Working through a designed binder for lysozyme, one question at a time

The target is lysozyme, an enzyme that breaks down bacterial cell walls. The binder is a minibinder, a small designed protein of 85 residues. Every structure and every binding outcome described here is a computer prediction; nothing has been measured in a laboratory.

Target sequence, lysozyme: MSKIIQILTYEEGYKDRPYIDTEGYPTVACGIVIGPKDASLVNYQFTVPKTVGDIWMQKMLDDKIQLMNTRPSIVAALKQCNPARADVLYSMAYQLGVDGLAAFKNTLVMISNGHFDGAAEGMLSSLWARQTPQRAKRLAQVMRSGTYDAYQGVI
Starting design, binder: MKQYSLEELSKKSIDELKDLFGDYLSAFQKALQSGKGKYIFSFSDEIELAGDYVEFGSNSFPYELQDPNTVQAFFALAILEKKEQ

The starting design is modelled against a patch of the target made of three pieces: a loop around I32 to P36, a strand with its flanking loops from V42 to P49, and a helix from V52 to D63. Binder helix 2 does much of the work. Its F21, L25, F28 and L32 lie against target residues such as V52, I55 and W56, while D23 forms a salt bridge with target K59. Q29 and Q33 reach the backbone of target V33 through their side chains. Next comes binder strand 1, where Y39 and F41 pair backbone to backbone with target N43 and Q45. Just after it, F43 bonds through its backbone to target T47 and rests on P49 and V52.

Each variant below is built on the running best, which at first is this starting design. Try to answer each problem before reading its solution.

Problem: The first variant is Y39F + S44D. Position 39 is in binder strand 1, and position 44 is at the start of helix 3. What happens when one residue loses a hydroxyl and the other gains a negative charge?

Solution: The variant outperforms the starting design in silico and becomes the running best. F39 keeps the backbone pairing with target N43 and Q45 and the contact with F46, and it adds a contact with target Y44. D44, like S44 before it, has no steady partner on the target. A plausible reading is that a purely aromatic ring suits the Y44 and F46 surface, but the two mutations are not separated.

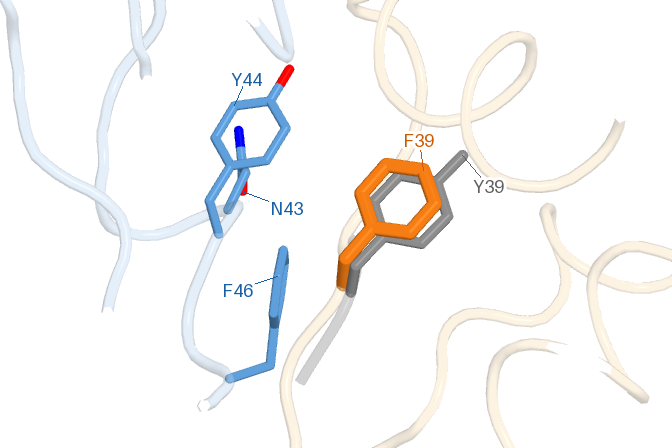
Close-up of Y39F, with the old side chain in gray, the new one in orange and target residues N43, Y44 and F46 in blue. Each close-up shows one of several predicted models, with close polar atoms joined by dashes; a bond that most other predictions lack is treated as absent in the text.

Problem: S26E puts a longer, negatively charged side chain in the middle of binder helix 2, on the side facing target K59. Does the acid help?

Solution: Computed binding goes down sharply, and the mutation is dropped. S26 makes only a light contact with K59. With E26, the model no longer settles on a dependable placement for the binder. On charge alone, an acid near a lysine looks attractive, so this result is a surprise that the contacts don't explain.

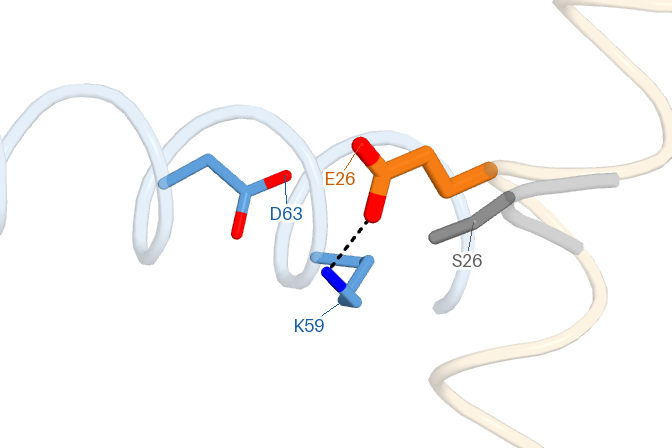
Close-up of S26E, drawn with target residues K59 and D63.

Problem: S26E + Q33R keeps the same acid and adds a positive charge at position 33, near the end of helix 2. Does the pair fare differently?

Solution: It underperforms in silico by a wide margin, so the running best stays put. Before the change, Q33 bonds through its side chain to the backbone of target V33, pairs backbone to backbone with I34 and rests against I34. In the variant neither position has a trustworthy set of contacts. S26E alone does similar damage, so this result says little about Q33R.

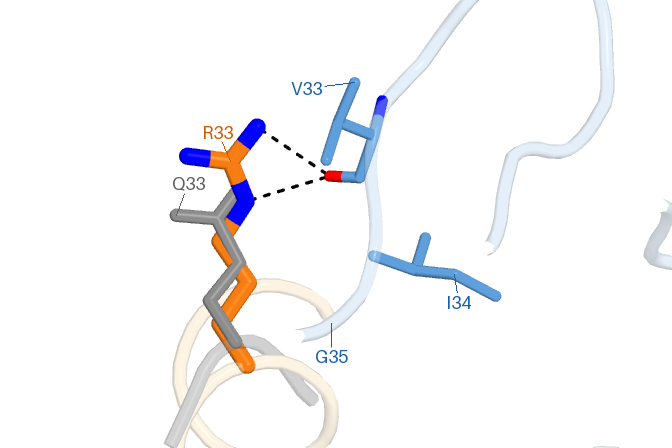
Close-up of Q33R, drawn with target residues V33, I34 and G35.

Problem: F21I + L49K trades an aromatic residue for a smaller, branched one early in helix 2, and a greasy residue for a charged one in helix 3. What is the effect?

Solution: Computed binding goes up by a large step, and both mutations are carried forward. F21 rests on target V52; I21 shifts to I55 instead. Elsewhere, binder F28 picks up a contact with target F46. Position 49 has no steady target contact before or after. The smaller side chain at 21 may let the helix sit better, but that is an inference, and L49K could share the credit.

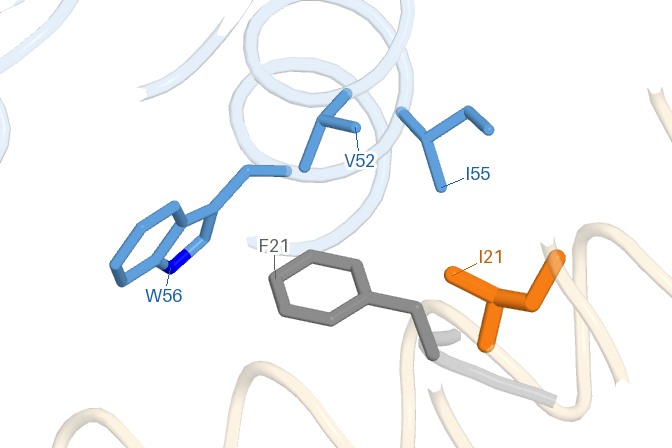
Close-up of F21I, drawn with target residues V52, I55 and W56.

Problem: A27L + Q29L places two leucines in helix 2, one of them replacing a polar residue at the interface. Is more grease better here?

Solution: The variant roughly ties with the running best, which is kept. Q29 has side-chain hydrogen bonds to the backbone of target V33 and to W56. L29 gives those up and rests on I32, I34 and W56. L27, like A27, has no steady target contact, and L25 loses its contact with I55. Presumably the added nonpolar contact about pays for the lost hydrogen bonds.

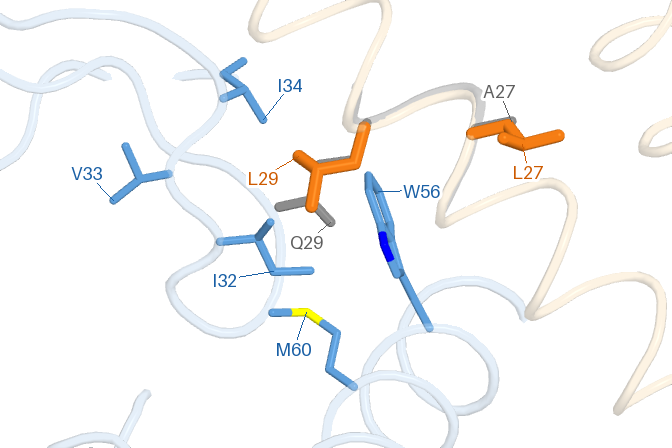
Close-up of Q29L and A27L, drawn with target residues I32, V33, I34, W56 and M60.

Problem: L25E + F43M changes two nonpolar residues, one in helix 2 and one at the start of helix 3. Can the interface absorb both?

Solution: It underperforms heavily in silico and is set aside. L25 sits on target V52, I55 and W56, while F43 rests on V48, P49 and V52 and bonds through its backbone to T47. After the change, neither residue has a dependable placement. A charged glutamate is a poor match for so nonpolar a surface, which probably contributes, though the share owed to F43M is unknown.

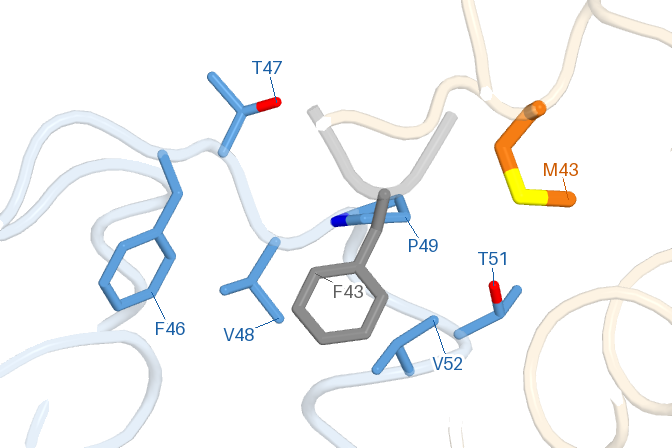
Close-up of F43M, with the variant laid onto the earlier design's pose and target residues F46, T47, V48, P49, T51 and V52 drawn.

Problem: S60D adds a negative charge in a binder loop away from the target. Can a mutation out there matter?

Solution: The variant outperforms the running best and replaces it, so S60D is carried forward. Neither S60 nor D60 has a steady target contact, so the contacts cannot say why the prediction improves. Any benefit would have to be indirect, perhaps through the binder's own fold.

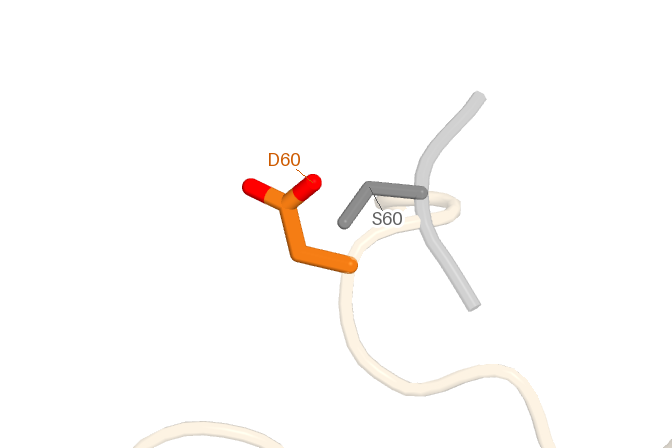
Close-up of S60D, where no target residue is close enough to be drawn.

Problem: E81Q removes a negative charge from helix 4, near the end of the binder. Does the prediction respond?

Solution: It hardly moves, and the running best remains as it was. Position 81 has no steady target contact with either side chain, which is in keeping with a level result.

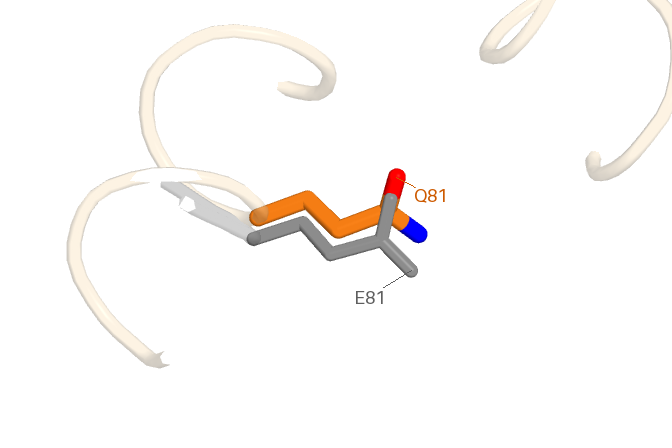
Close-up of E81Q, where no target residue is close enough to be drawn.

Problem: Q29L + Q33R alters both glutamines of helix 2, making one greasy and the other positively charged. Do they need to stay glutamines?

Solution: Computed binding is about level, and the variant is not adopted. L29 loses the hydrogen bonds to V33 and W56 but touches I32, I34, W56 and M60 on the target. R33 keeps what Q33 had: the side-chain bond to the backbone of V33, the backbone pairing with I34 and the contact with I34. As with the earlier Q29L pair, polar and nonpolar contacts seem to trade about evenly at 29.

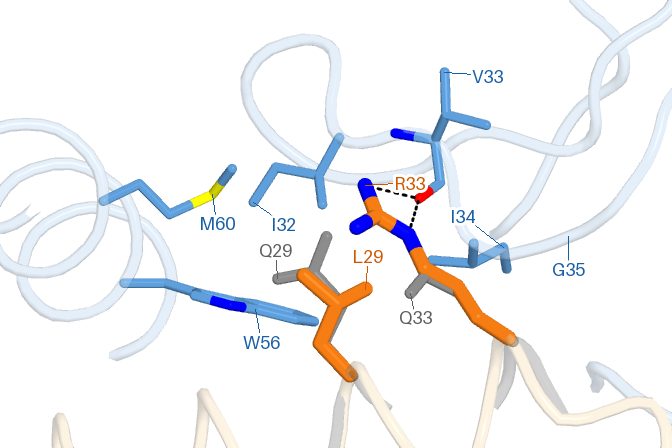
Close-up of Q29L and Q33R, drawn with target residues I32, V33, I34, G35, W56 and M60.

Problem: K18L + F43S makes the start of helix 2 greasier and puts a small polar residue at position 43. How does the balance fall?

Solution: Far below the running best, which stands. L18 keeps the contact with target I55 that K18 has. S43, however, has no steady target contact, losing T47, V48, P49 and V52 together. Nearby, F39 lets go of Y44, and D44 lets go of P49. Serine is probably too small and polar to fill the place of a phenylalanine, although the pair was not split.

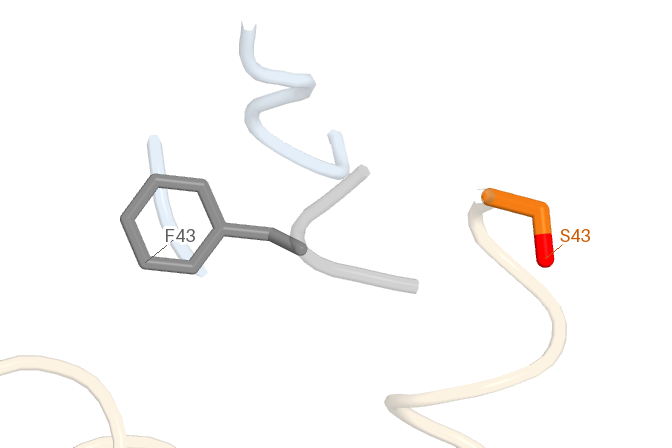
Close-up of F43S, with the old binder laid onto the new pose and no target residue close enough to be drawn.

Problem: Q29M + F43I keeps position 43 nonpolar but removes its ring, and makes position 29 nonpolar as well. Is being greasy enough at 43?

Solution: Computed binding goes down a long way, and the variant is rejected. I43 still touches T47, V48 and P49, but loses the backbone hydrogen bond to T47 and the contact with V52. M29 gives up its hydrogen bonds and touches I32, W56 and M60. Isoleucine likely covers less of this surface than the flat ring does, though Q29M may play a part.

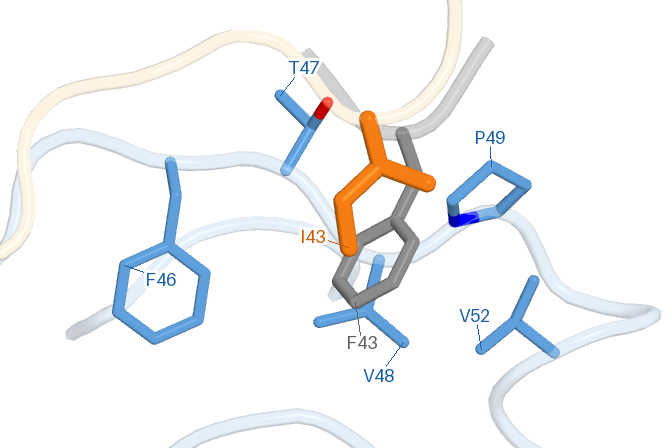
Close-up of F43I, drawn with target residues F46, T47, V48, P49 and V52.

Problem: F39L + I40T changes two neighbors in strand 1, one losing its ring and the other becoming polar. Does the strand tolerate it?

Solution: The variant underperforms in silico, and the running best holds. L39 keeps the backbone pairing with N43 and Q45 and the contact with F46, but drops Y44. T40 still touches Q45. F41 gains a backbone bond to T47, while L32 loses W56 and K38 loses N43. Losing the aromatic ring beside Y44 is a reasonable suspect, not a proven one.

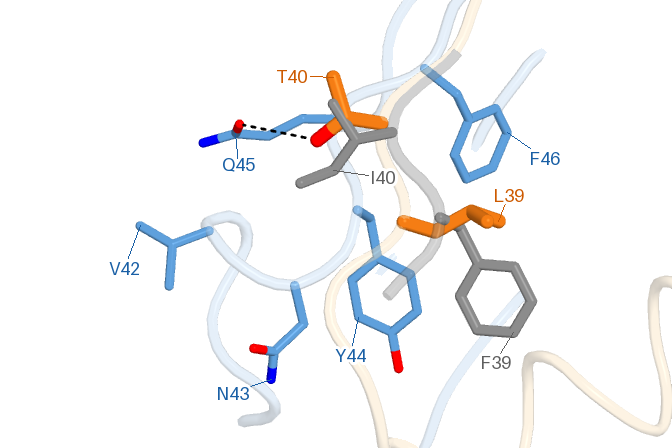
Close-up of F39L and I40T, drawn with target residues V42, N43, Y44, Q45 and F46.

Problem: D23E + F28H lengthens an acid by one carbon and swaps a greasy ring for a more polar one, both in helix 2. Are these near-equivalents good enough?

Solution: No, computed binding goes down, and neither mutation is kept. D23 has a salt bridge with target K59, and E23 has no steady contact at all. F28 rests on F46 and W56, whereas H28 only grazes W56. Both changes cost contacts, so the drop fits, but it cannot be divided between them.

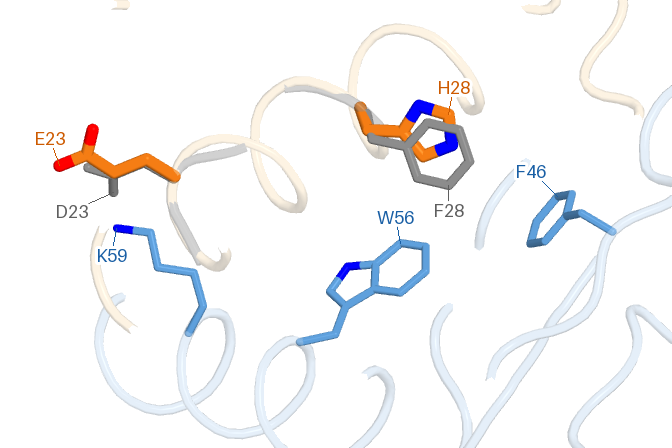
Close-up of F28H and D23E, drawn with target residues F46, W56 and K59.

Problem: I47F enlarges a nonpolar side chain in helix 3, at the fringe of the interface. Is there room for it?

Solution: The variant falls far short of the running best and is discarded. I47 only brushes target V52, and F47 has no steady contact. Meanwhile F43 loses V52 and picks up a contact with T47. Since this is a single mutation, the loss belongs to it; the likely cause is bulk that disturbs its surroundings, F43 included.

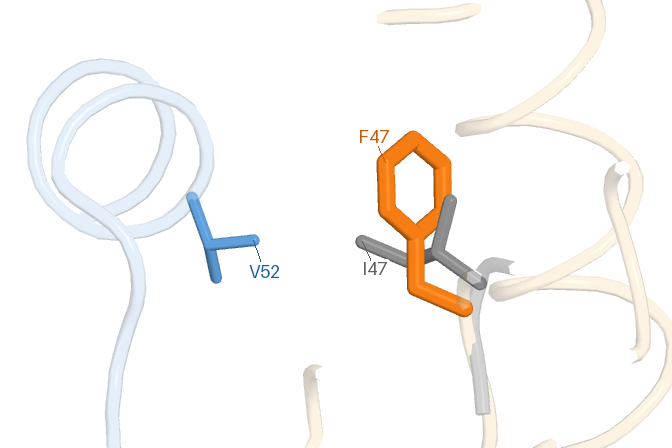
Close-up of I47F, drawn with target residue V52.

Problem: L25G + Q29Y strips one helix 2 position of its side chain and gives another a large polar ring. Can the second make up for the first?

Solution: Computed binding drops steeply, and the running best is unchanged. L25 covers V52, I55 and W56, and Q29 holds I32, V33 and W56. In the variant, neither position is placed with any confidence. Glycine has no side chain to cover the nonpolar patch and tends to loosen helices, a probable cause, but Q29Y is not cleared.

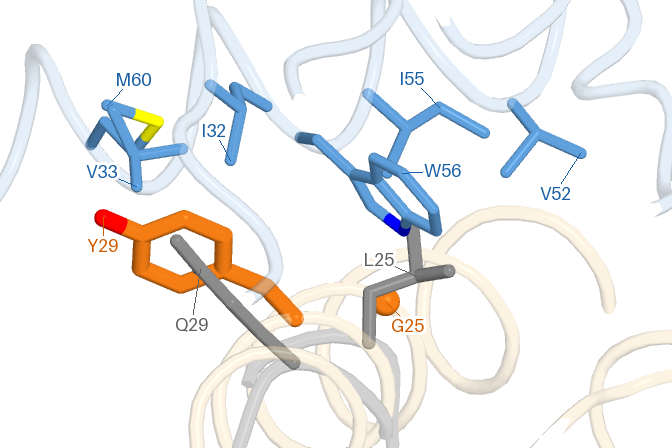
Close-up of Q29Y and L25G, drawn with target residues I32, V33, V52, I55, W56 and M60.

Problem: Q33R now comes by itself, at the end of helix 2. What does the positive charge do without a partner mutation?

Solution: Next to nothing: the variant performs on a par with the running best, which is retained. R33 loses the side-chain bond to the backbone of V33, yet keeps the backbone pairing with I34 and the contact with I34. The surviving contacts may be what matters most here.

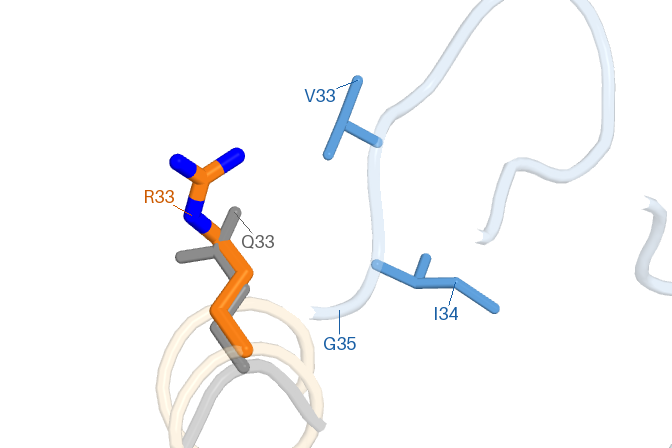
Close-up of Q33R, drawn with target residues V33, I34 and G35.

The overall best is therefore the starting design with Y39F, S44D, F21I, L49K and S60D, and it is predicted to outperform the start by a large margin.

Final design, binder: MKQYSLEELSKKSIDELKDLIGDYLSAFQKALQSGKGKFIFSFDDEIEKAGDYVEFGSNDFPYELQDPNTVQAFFALAILEKKEQ

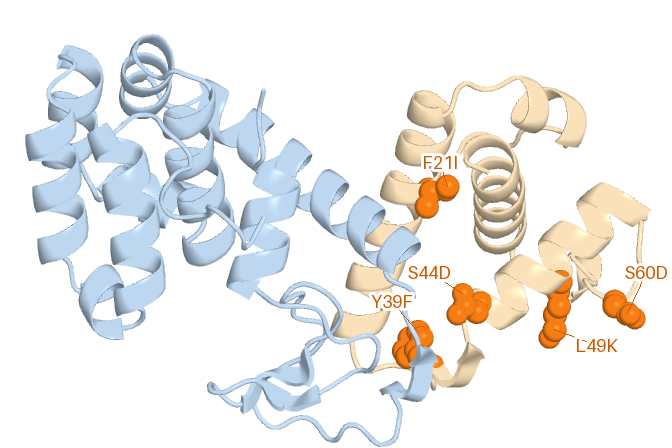
The whole final complex, with the target in pale blue, the binder in pale orange and the side chains that differ from the start as orange spheres.

What does this target want from a binder? The predictions favor a nonpolar face on helix 2 against target V52, I55 and W56. Leucine serves at 25, where glutamate and glycine both appear in strongly losing pairs. Isoleucine at 21 arrives in a winning pair. Phenylalanine at 28 spans F46 and W56, and D23 supplies the charge that meets K59; changing those two together costs predicted binding.

Around the target strand, the predictions favor phenylalanine at 39, beside Y44 and F46, and at 43, over V48, P49 and V52. Methionine, serine and isoleucine at 43 all sit in strongly losing pairs, so the ring looks valuable, though no variant tests it alone.

Positions 29 and 33 are more forgiving. Leucine at 29 comes out level in two pairs, and arginine at 33 is level alone. The clearest things to avoid are glutamate at 26 and phenylalanine at 47, each strongly unfavorable as a single mutation. Finally, S60D is a reminder that a residue touching nothing on the target can still shift the prediction, for reasons the contacts do not show.